Q: A tryptophan sits in a loop at the binding site, beside a proline and an arginine. The target is the ATPase component of a Bacillota ABC-type nitrate/sulfonate/bicarbonate transport system, and the binder is a 93-residue minibinder.

Target: MTALLSLTDIEKSYRFTSGEGMTALEGINLEINNQEFIAIVGPSGCGKTTLLKLVSGLIQPSKGSITVDGQPLQKSHRHLLGMVFQQPALLPWRKVVDNVLLPSEIRGQNLTQARASAYELLDMVGLKDFIHRKPQELSYGMQQRVSICRALISDPKILLMDEPFASLDAITRFELSHLLLDIWSVKQTTVLFVTHNIQEAVFLADRIIVMTPRPGRIAAIIDVPLPRPRKEEHLYEQDFSICAKTVHELLGSNAL

Starting binder: MKKEEKKYKKIIKRIDKIEEEYEKELKKDEKSAKKTFKKAFKRLEKLLKEEFEGDKKDKIIKELRKYEKEAEKSDKDFYKQFKAFIQFLKSLL

Predicted complex (target, then binder):
């Protein structure tokens, strides 16, 4: 059994202009397997986003190492990663399909093949009739669907999501949660999903990584006891509420 | 290859600095968001022109200039989206 992503003894420290240091993360040891859905939860400022940036290669650890498929994380691994942010960050002058294609254009990939893939992705997320529309013609939730397609255009092994549903109303968030799980089951990708929303974490994830306040450490790793495929009725079952309560209590305890 | 990796790390660090200062200034004064955006945009454009050559640079700069034009029509969420766009751009470099 080979971990897809392995973080060993990770520390991330910063030095400010004042000369004072701040440790955002310390002592992080985590293995993530292929096709897992991992949620990361923690208090504000606990280093959730810092952890995601480390995995994406956007920043370097101060100590420790990160491997992908057993190899040190390098620039060459960035094609294996897709990223979705809280804001869709779509280019308003480009059509929906052209927003999805943008990573392929910048990387110089074969656009004929990429365009076929973009049509398939947009069809999968229910935007077939909007392929030639502009982003301002889409709801915010639809724009996030496009952002997810854009992240998936290069067929990544790991999809990194930084509070992607935080600005959405409850109904839209639930719709996108189901959509994300459908995509995940079809694409066989691995997902790291950063959220402050405990209900999202329990509904979506196989495992929940609970972070301490800064310096961020892993307080606990919780196996979610819900069956797959996830269904709306699972939200109302006792296993759900017990799991959510466990996570909530861990977040409320500074002893962890 | 090691030379290219070192250059890449320096470029990413410079982009990180631009992003950090943009976010910090934007949090301080949302009413001056347009000025804060223009400052960050100019720094990013200059960095890209200095560090890259060829079609990749031209495509990125073309999209950035269109981003600046759209800033004049913007609501408050546009400036938050620019931060995410910078992070997205870094993932492609």
């Amino acid at each position: 059994m080979t971990a897809l992503l392995s973080l060993t003894d990770i520390e991330k420290s910063y030095r400010f202009t004042s000369g004072e240091g701040m440790t955002a993360l310390e002592g992080i040891n985590l293995e993530i397997n292929n096709q897992e859905f991992i949620a990361i939860v923690g208090p504000s400022g606990c280093g959730k986003t810092t952890l995601l940036k480390l995995v994406s290669g956007l920043i370097q650890p101060s100590k420790g190492s990160i491997t992908v498929d057993g190899q040190p994380l390098q620039k060459s691994h960035r094609h294996l990663l897709g990223m979705v942010f809280q804001q869709p960050a779509l280019l308003p002058w480009r059509k929906v399909v052209d927003n999805v294609l943008l990573p392929s254009e910048i990387r110089g990939q074969n656009l004929t093949q990429a365009r076929a893939s973009a049509y398939e992705l947009l069809d999968m997320v229910g935007l077939k009739d909007f392929i030639h529309r502009k982003p301002q013609e889409l709801s915010y939730g639809m724009q996030q669907r496009v952002s997810i397609c854009r992240a998936l255009i290069s067929d990544p092994k790991i999809l990194l999501m930084d509070e992607p549903f935080a600005s959405l109303d409850a109904i839209t968030r639930f719709e996108l949660s189901h959509l994300l799980l459908d995509i995940w089951s079809v694409k066989q990708t691995t997902v790291l999903f950063v959220t402050h929303n405990i209900q999202e974490a329990v509904f979506l994830a196989d495992r929940i990584i609970v972070m301490t306040p800064r310096p961020g450490r892993i307080a606990a790793i919780i196996d979610v006891p819900l069956p797959r495929p996830r269904k709306e009725e699972h939200l109302y079952e006792q296993d759900f509420s017990i799991c959510a309560k466990t996570v909530h209590e861990l977040l409320g305890s500074n002893a962890l | 290859m090691k030379k290219e990796e070192k250059k890449y790390k320096k470029i990413i660090k410079r982009i990180d600095k631009i992003e950090e200062e943009y976010e910090k200034e934007l949090k301080k004064d949302e009413k001056s968001a347009k000025k804060t955006f223009k400052k960050a945009f100019k720094r990013l454009e200059k960095l890209l022109k200095e560090e890259f050559e060829g079609d990749k640079k031209d495509k990125i700069i073309k999209e950035l200039r269109k981003y600046e034009k759209e800033a004049e029509k913007s609501d408050k969420d546009f400036y938050k989206q620019f931060k995410a766009f910078i992070q997205f751009l870094k993932s492609l470099l």

How does the pair fit together?

A: Binder helix 1 lies against target Leu58, Gln60 and Arg78. Helix 3 meets that tryptophan, target Trp93, and helix 4 runs past target Phe85 and Leu102. All structures and binding outcomes here are computed, not measured. The best design so far is the reference, beginning with the starting binder.

Q: Are the binder changes E70R and Q81Y expected to increase affinity?

A: No; a decrease is expected, and the reference stays. Binder Glu70 rests against target Pro92 and Trp93, and binder Gln81 against target Gln87 and Ala89. Larger side chains may crowd these spots, but the mutant has no reliable placement to confirm that.

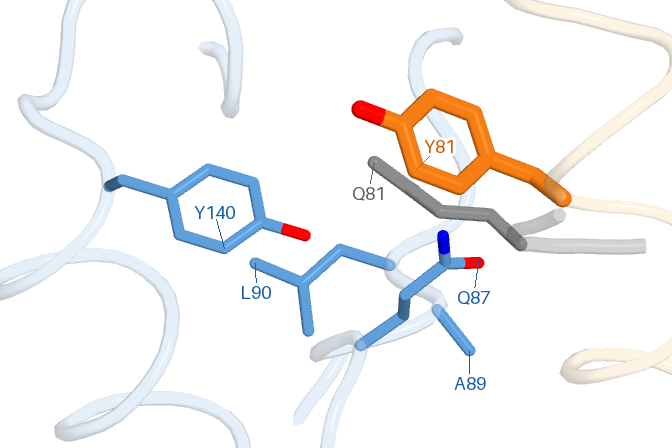
Q81Y near target Gln87, Ala89 and Leu90, with the old side chain gray, the new one orange and target residues blue. Here and below, any dashes link polar atoms that lie close in one sampled model; some don't hold up in repeat predictions, and the text doesn't count them.

Q: Is the E19P, E70D, D77A mutant predicted to bind more strongly?

A: No, it appears to bind more weakly and is dropped. Its position is uncertain. Of the replaced binder residues, only Glu70 steadily touches the target, though a proline within helix 1 could disturb the fold.

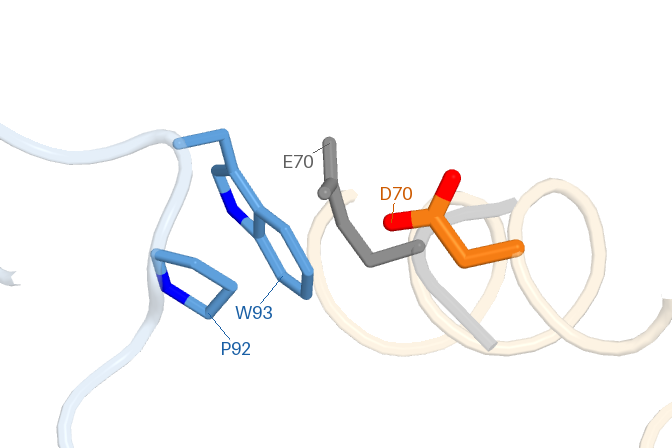
E70D beside target Pro92 and Trp93.

Q: I need a binder at least as good as the reference. Does K9H, E70A, K80Q clear that bar?

A: Yes, it is predicted to surpass it and becomes the reference. Binder Lys9 touches target Gln60; His9 keeps that contact, adds target Ile59 and hydrogen-bonds to the backbone of target Gly57. Binder Ala70 still meets target Trp93, while binder Gln80 has no steady partner. The histidine plausibly helps, but its share is not isolated.

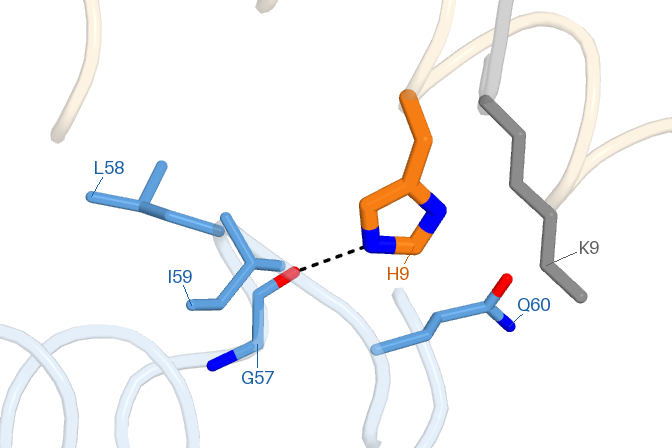
K9H with target Gly57, Leu58, Ile59 and Gln60.

Q: What is the expected outcome of E5M, I60P and F85E?

A: Likely greatly impaired, so the reference stands. No dependable complex emerges. Binder Glu5 hydrogen-bonds to the backbone of target Lys75, while binder Ile60 and Phe85 cover target Ile106 and Leu91, respectively. A helix-breaking proline and a charge facing leucine could each be costly.

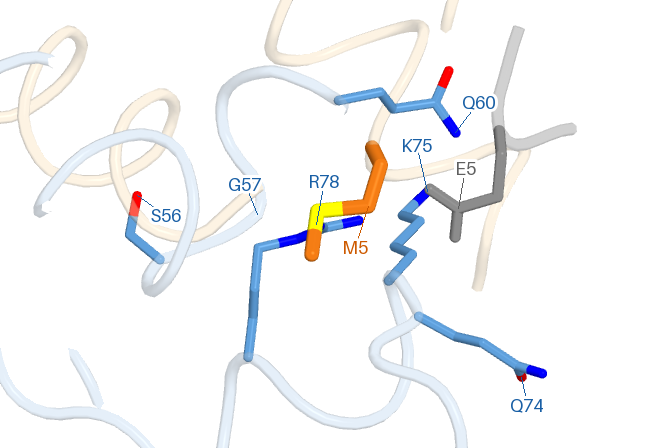
E5M laid onto the earlier design's pose, near target Gln74, Lys75 and Arg78.

Q: Are Y8L, R14E and K66G expected to increase affinity?

A: No; a large decrease is expected, and they are discarded. Binder Tyr8 lies against target Arg78 and hydrogen-bonds to it, whereas Leu8, with no hydroxyl, only grazes it. Binder Glu5 also loses target Gln74 and Lys75, suggesting that helix 1 loosens. Binder Gly66 hardly reaches target Trp93, which Lys66 contacts, and binder position 14 has no steady partner either way.

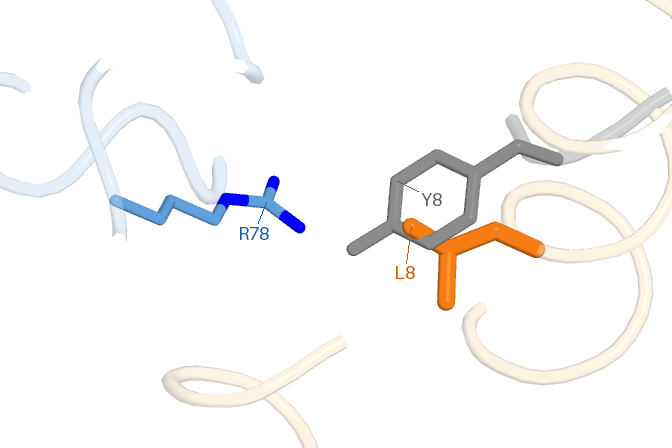
Y8L beside target Arg78, with the old binder laid onto the new pose.

Q: Is the E5R, E63R, F78M mutant predicted to bind more strongly?

A: No, it appears far weaker and is set aside. Binder Glu63 forms a salt bridge with target Arg94, and binder Glu5 sits by target Lys75, so both arginines may face repulsion. Binder Phe78, which touches target Pro92, is also replaced. With the mutant's placement unresolved, the cause remains open.

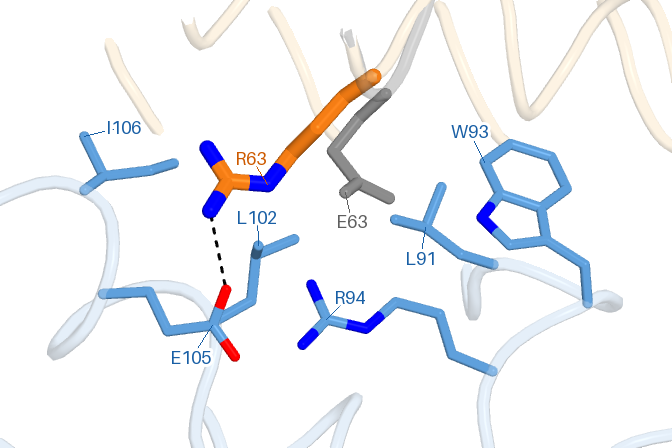
E63R near target Trp93, Arg94 and Glu105.

Q: Does Y67W with Q87E at least match the reference?

A: Yes, it is predicted to surpass it and takes over. Binder Tyr67 contacts target Trp93, and the broader Trp67 ring reaches target Leu91 too. Binder Glu87 settles against target Phe85, which the glutamine only brushes. Either closer fit could contribute.

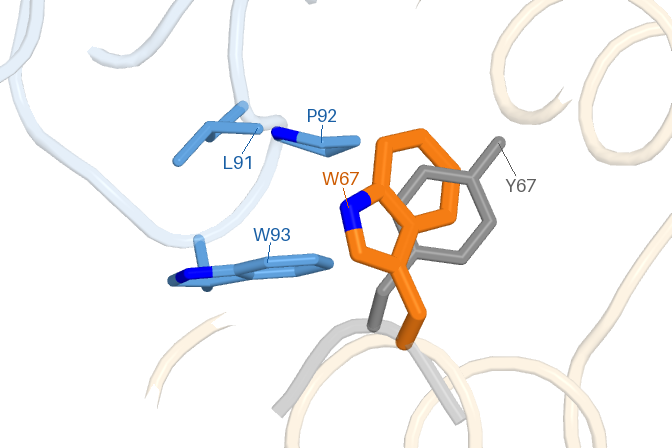
Y67W with target Leu91, Pro92 and Trp93.

Q: What outcome is expected for E5Q, E63S and E87K?

A: Likely much worse than the reference, which stays. The mutant cannot be placed with confidence. It removes the acids behind the salt bridges from binder Glu5 to target Arg78 and from binder Glu63 to target Arg94. Lysine at binder position 87, beside target Phe85, adds positive charge that may suit this basic surface poorly.

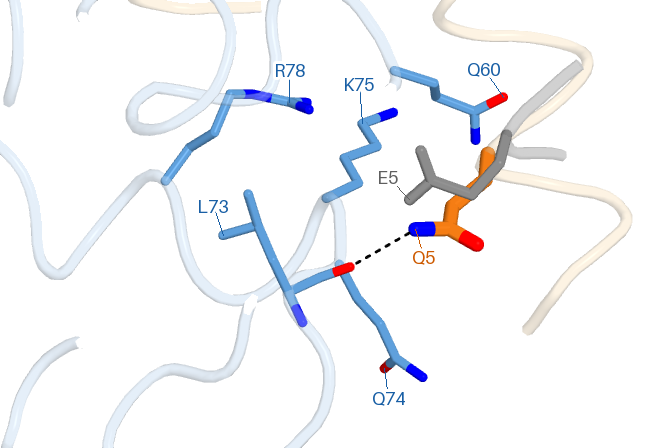
E5Q near target Gln74, Lys75 and Arg78.

Q: Are E63N, W67N and S91W expected to increase affinity?

A: No; a steep decrease is expected, so none is kept. The changes remove the charge pairing with target Arg94 and the ring covering target Leu91 and Trp93. They also put a bulky tryptophan where binder Ser91 meets target Met83. Crowding is possible, but no trustworthy arrangement shows it.

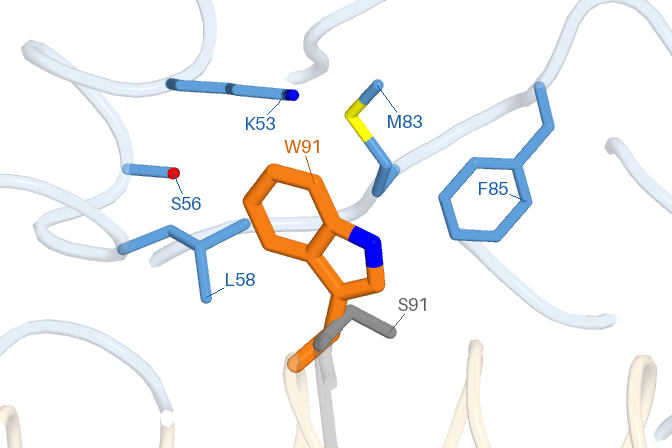
S91W near target Leu58, Met83 and Phe85.

Q: Is the Y8N, E63D, K90N mutant predicted to bind more strongly?

A: No, it appears much weaker and is dropped. Its binding mode is unclear. Binder Asn8 lacks the ring that lies against target Arg78, and binder Asp63 may be too short to reach target Arg94. Replacing binder Lys90 removes a like charge near target Lys53, but any benefit seems outweighed.

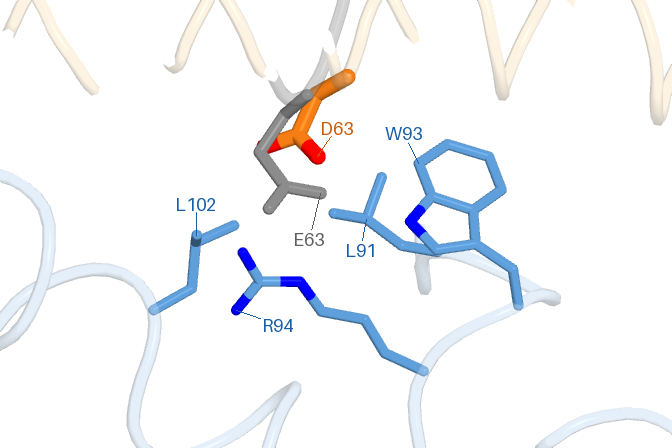
E63D with target Leu91, Trp93, Arg94 and Leu102.

Q: Does F88L with K90Y do at least as well as the reference?

A: Yes, it is predicted to do better and becomes the reference. Binder Tyr90 replaces the positive charge near target Lys53 with a ring against target Leu58, and makes a backbone hydrogen bond with target Arg78. Binder Leu88 keeps the phenylalanine's contacts with target Leu102 and Arg150 but loses target Phe85. Binder Asp16 gains a salt bridge with target Lys53, so better charge matching may contribute.

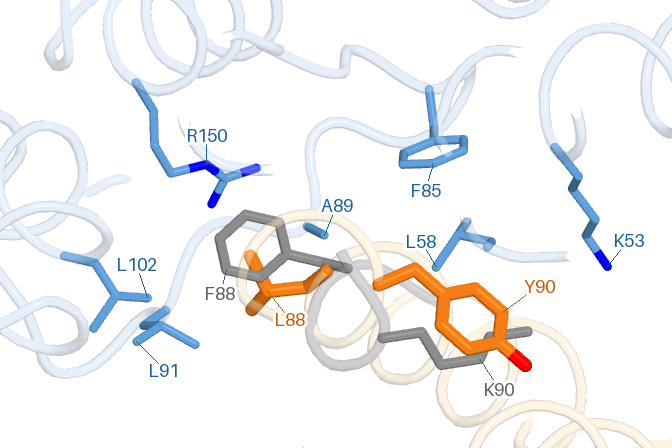
F88L and K90Y with target Lys53, Leu58, Phe85, Leu102 and Arg150.

Q: What is the expected outcome of E5D, E63H and K66G?

A: Likely improved, and all are carried forward. Binder His63 gives up the glutamate's salt bridge with target Arg94 and hydrogen bond to target Trp93. It instead nestles among target Leu91, Arg94 and Leu102 and hydrogen-bonds to target Glu105, so an acid appears dispensable here. Binder Asp5 retains the hydrogen bond to the backbone of target Lys75. Binder Gly66 again only skims target Trp93, which suggests it is not the main problem in the Y8L mutant.

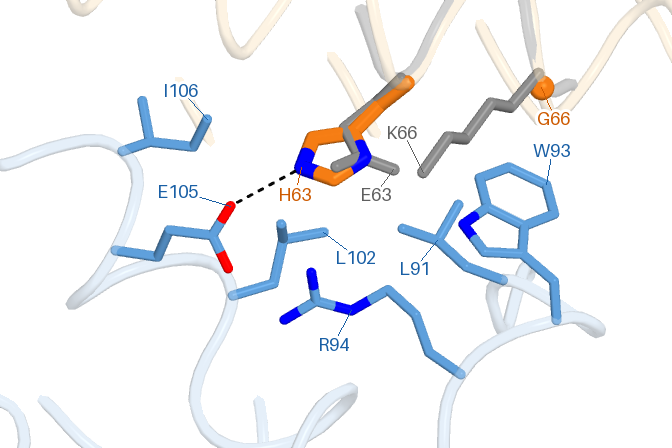
E63H and K66G with target Leu91, Trp93, Arg94, Leu102 and Glu105.

Q: Are H9V, D16E and E87I expected to increase affinity?

A: No; a large decrease is expected, and the reference holds. Binder Val9 keeps target Gln60 but loses the histidine's contact with target Ile59 and hydrogen bond to target Gly57. Binder Glu16 lacks the salt bridge with target Lys53. Binder Ile87 adds target Gln87 and Ala89 to its contact with target Phe85, apparently without making up the loss.

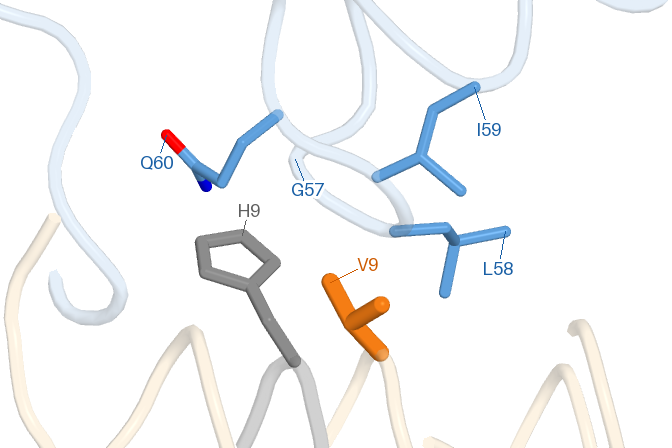
H9V beside target Gly57, Leu58, Ile59 and Gln60.

Q: Is the D16E, E20D mutant predicted to bind more strongly?

A: No, it appears comparable, so the reference stays. Here binder Glu16 preserves the salt bridge with target Lys53, and binder position 20 has no steady contact before or after. Either acid seems workable at position 16, pointing to H9V or E87I as the likelier trouble in the previous mutant.

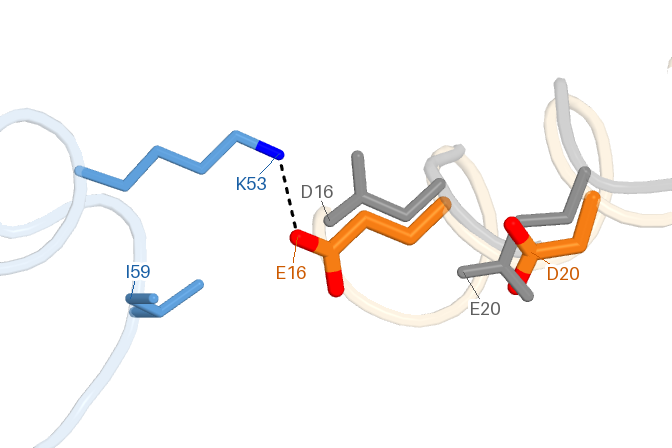
D16E and E20D, with target Lys53 and Ile59.

Q: Does E87N with S91T at least equal the reference?

A: Yes, it is predicted to match it, though it does not replace it. Binder Asn87 touches target Phe85 as the glutamate does, so charge there seems optional. Binder Thr91 sits more snugly than serine against target Met83 and Phe85, with no evident gain.

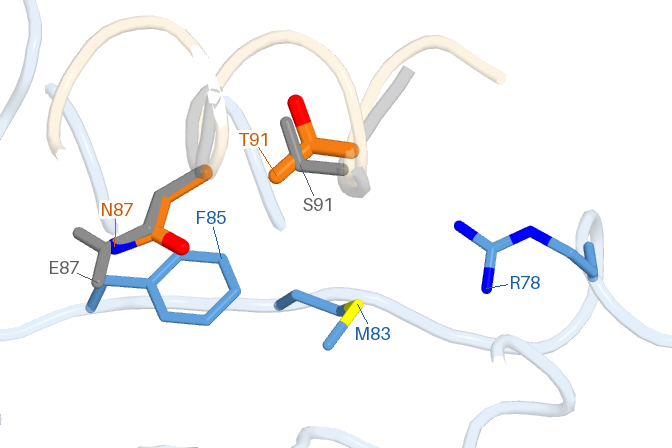
S91T and E87N with target Arg78, Met83 and Phe85.

Q: What outcome is expected for Y8W and L88H?

A: Likely severely impaired, and neither is kept. The mutant's position is indeterminate. Binder Tyr8 fits against target Leu58, Lys75 and Arg78, and tryptophan is larger and lacks its hydroxyl. Binder His88 brings polarity where leucine meets target Leu102 and Arg150. Either could be responsible.

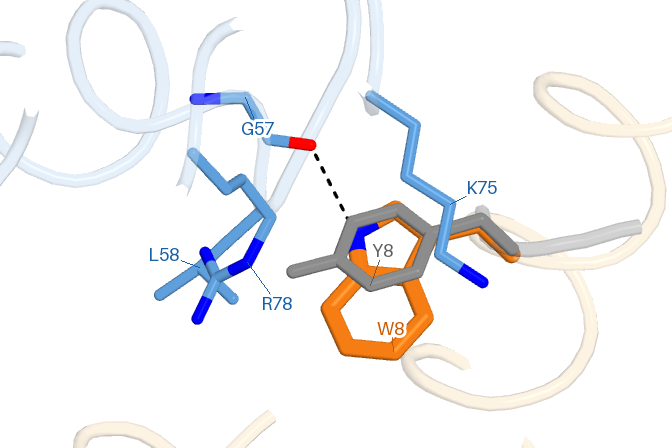
Y8W near target Gly57, Leu58, Lys75 and Arg78.

Q: Which design comes out best overall?

A: The one carrying E5D, K9H, E63H, K66G, Y67W, E70A, K80Q, Q87E, F88L and K90Y. It is predicted to bind far better than the start, with a confidently modelled interface.

Final binder: MKKEDKKYHKIIKRIDKIEEEYEKELKKDEKSAKKTFKKAFKRLEKLLKEEFEGDKKDKIIKHLRGWEKAAEKSDKDFYQQFKAFIELLYSLL

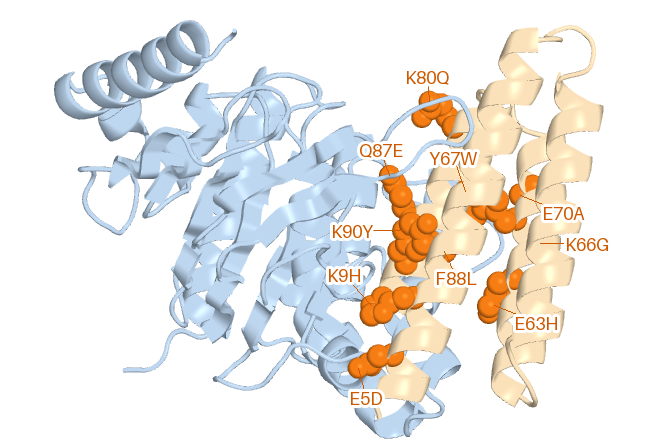
The whole final complex, with the target pale blue, the binder pale orange and side chains that differ from the start as orange spheres.

Q: What does this target want from a binder?

A: On binder helix 1, the predictions favor an acid at position 5 by target Lys75, tyrosine at 8 against target Arg78, histidine at 9 reaching the backbone of target Gly57, and an acid at 16 for target Lys53.

On helix 3, they favor isoleucine at 60 against target Ile106, histidine at 63 bonding to target Glu105, tryptophan at 67 over target Leu91 and Pro92, and alanine at 70 beside target Trp93. On helix 4, they favor leucines at 88 and 92 against target Leu102, and tyrosine at 90 against target Leu58. Binder position 87 accepts glutamate or asparagine.

They disfavor replacing binder Tyr8, placing prolines within helices, putting positive charge near the target's lysines and arginines, and making nonpolar contacts polar. Every mutant combines changes, so these preferences are inferences from groups of changes.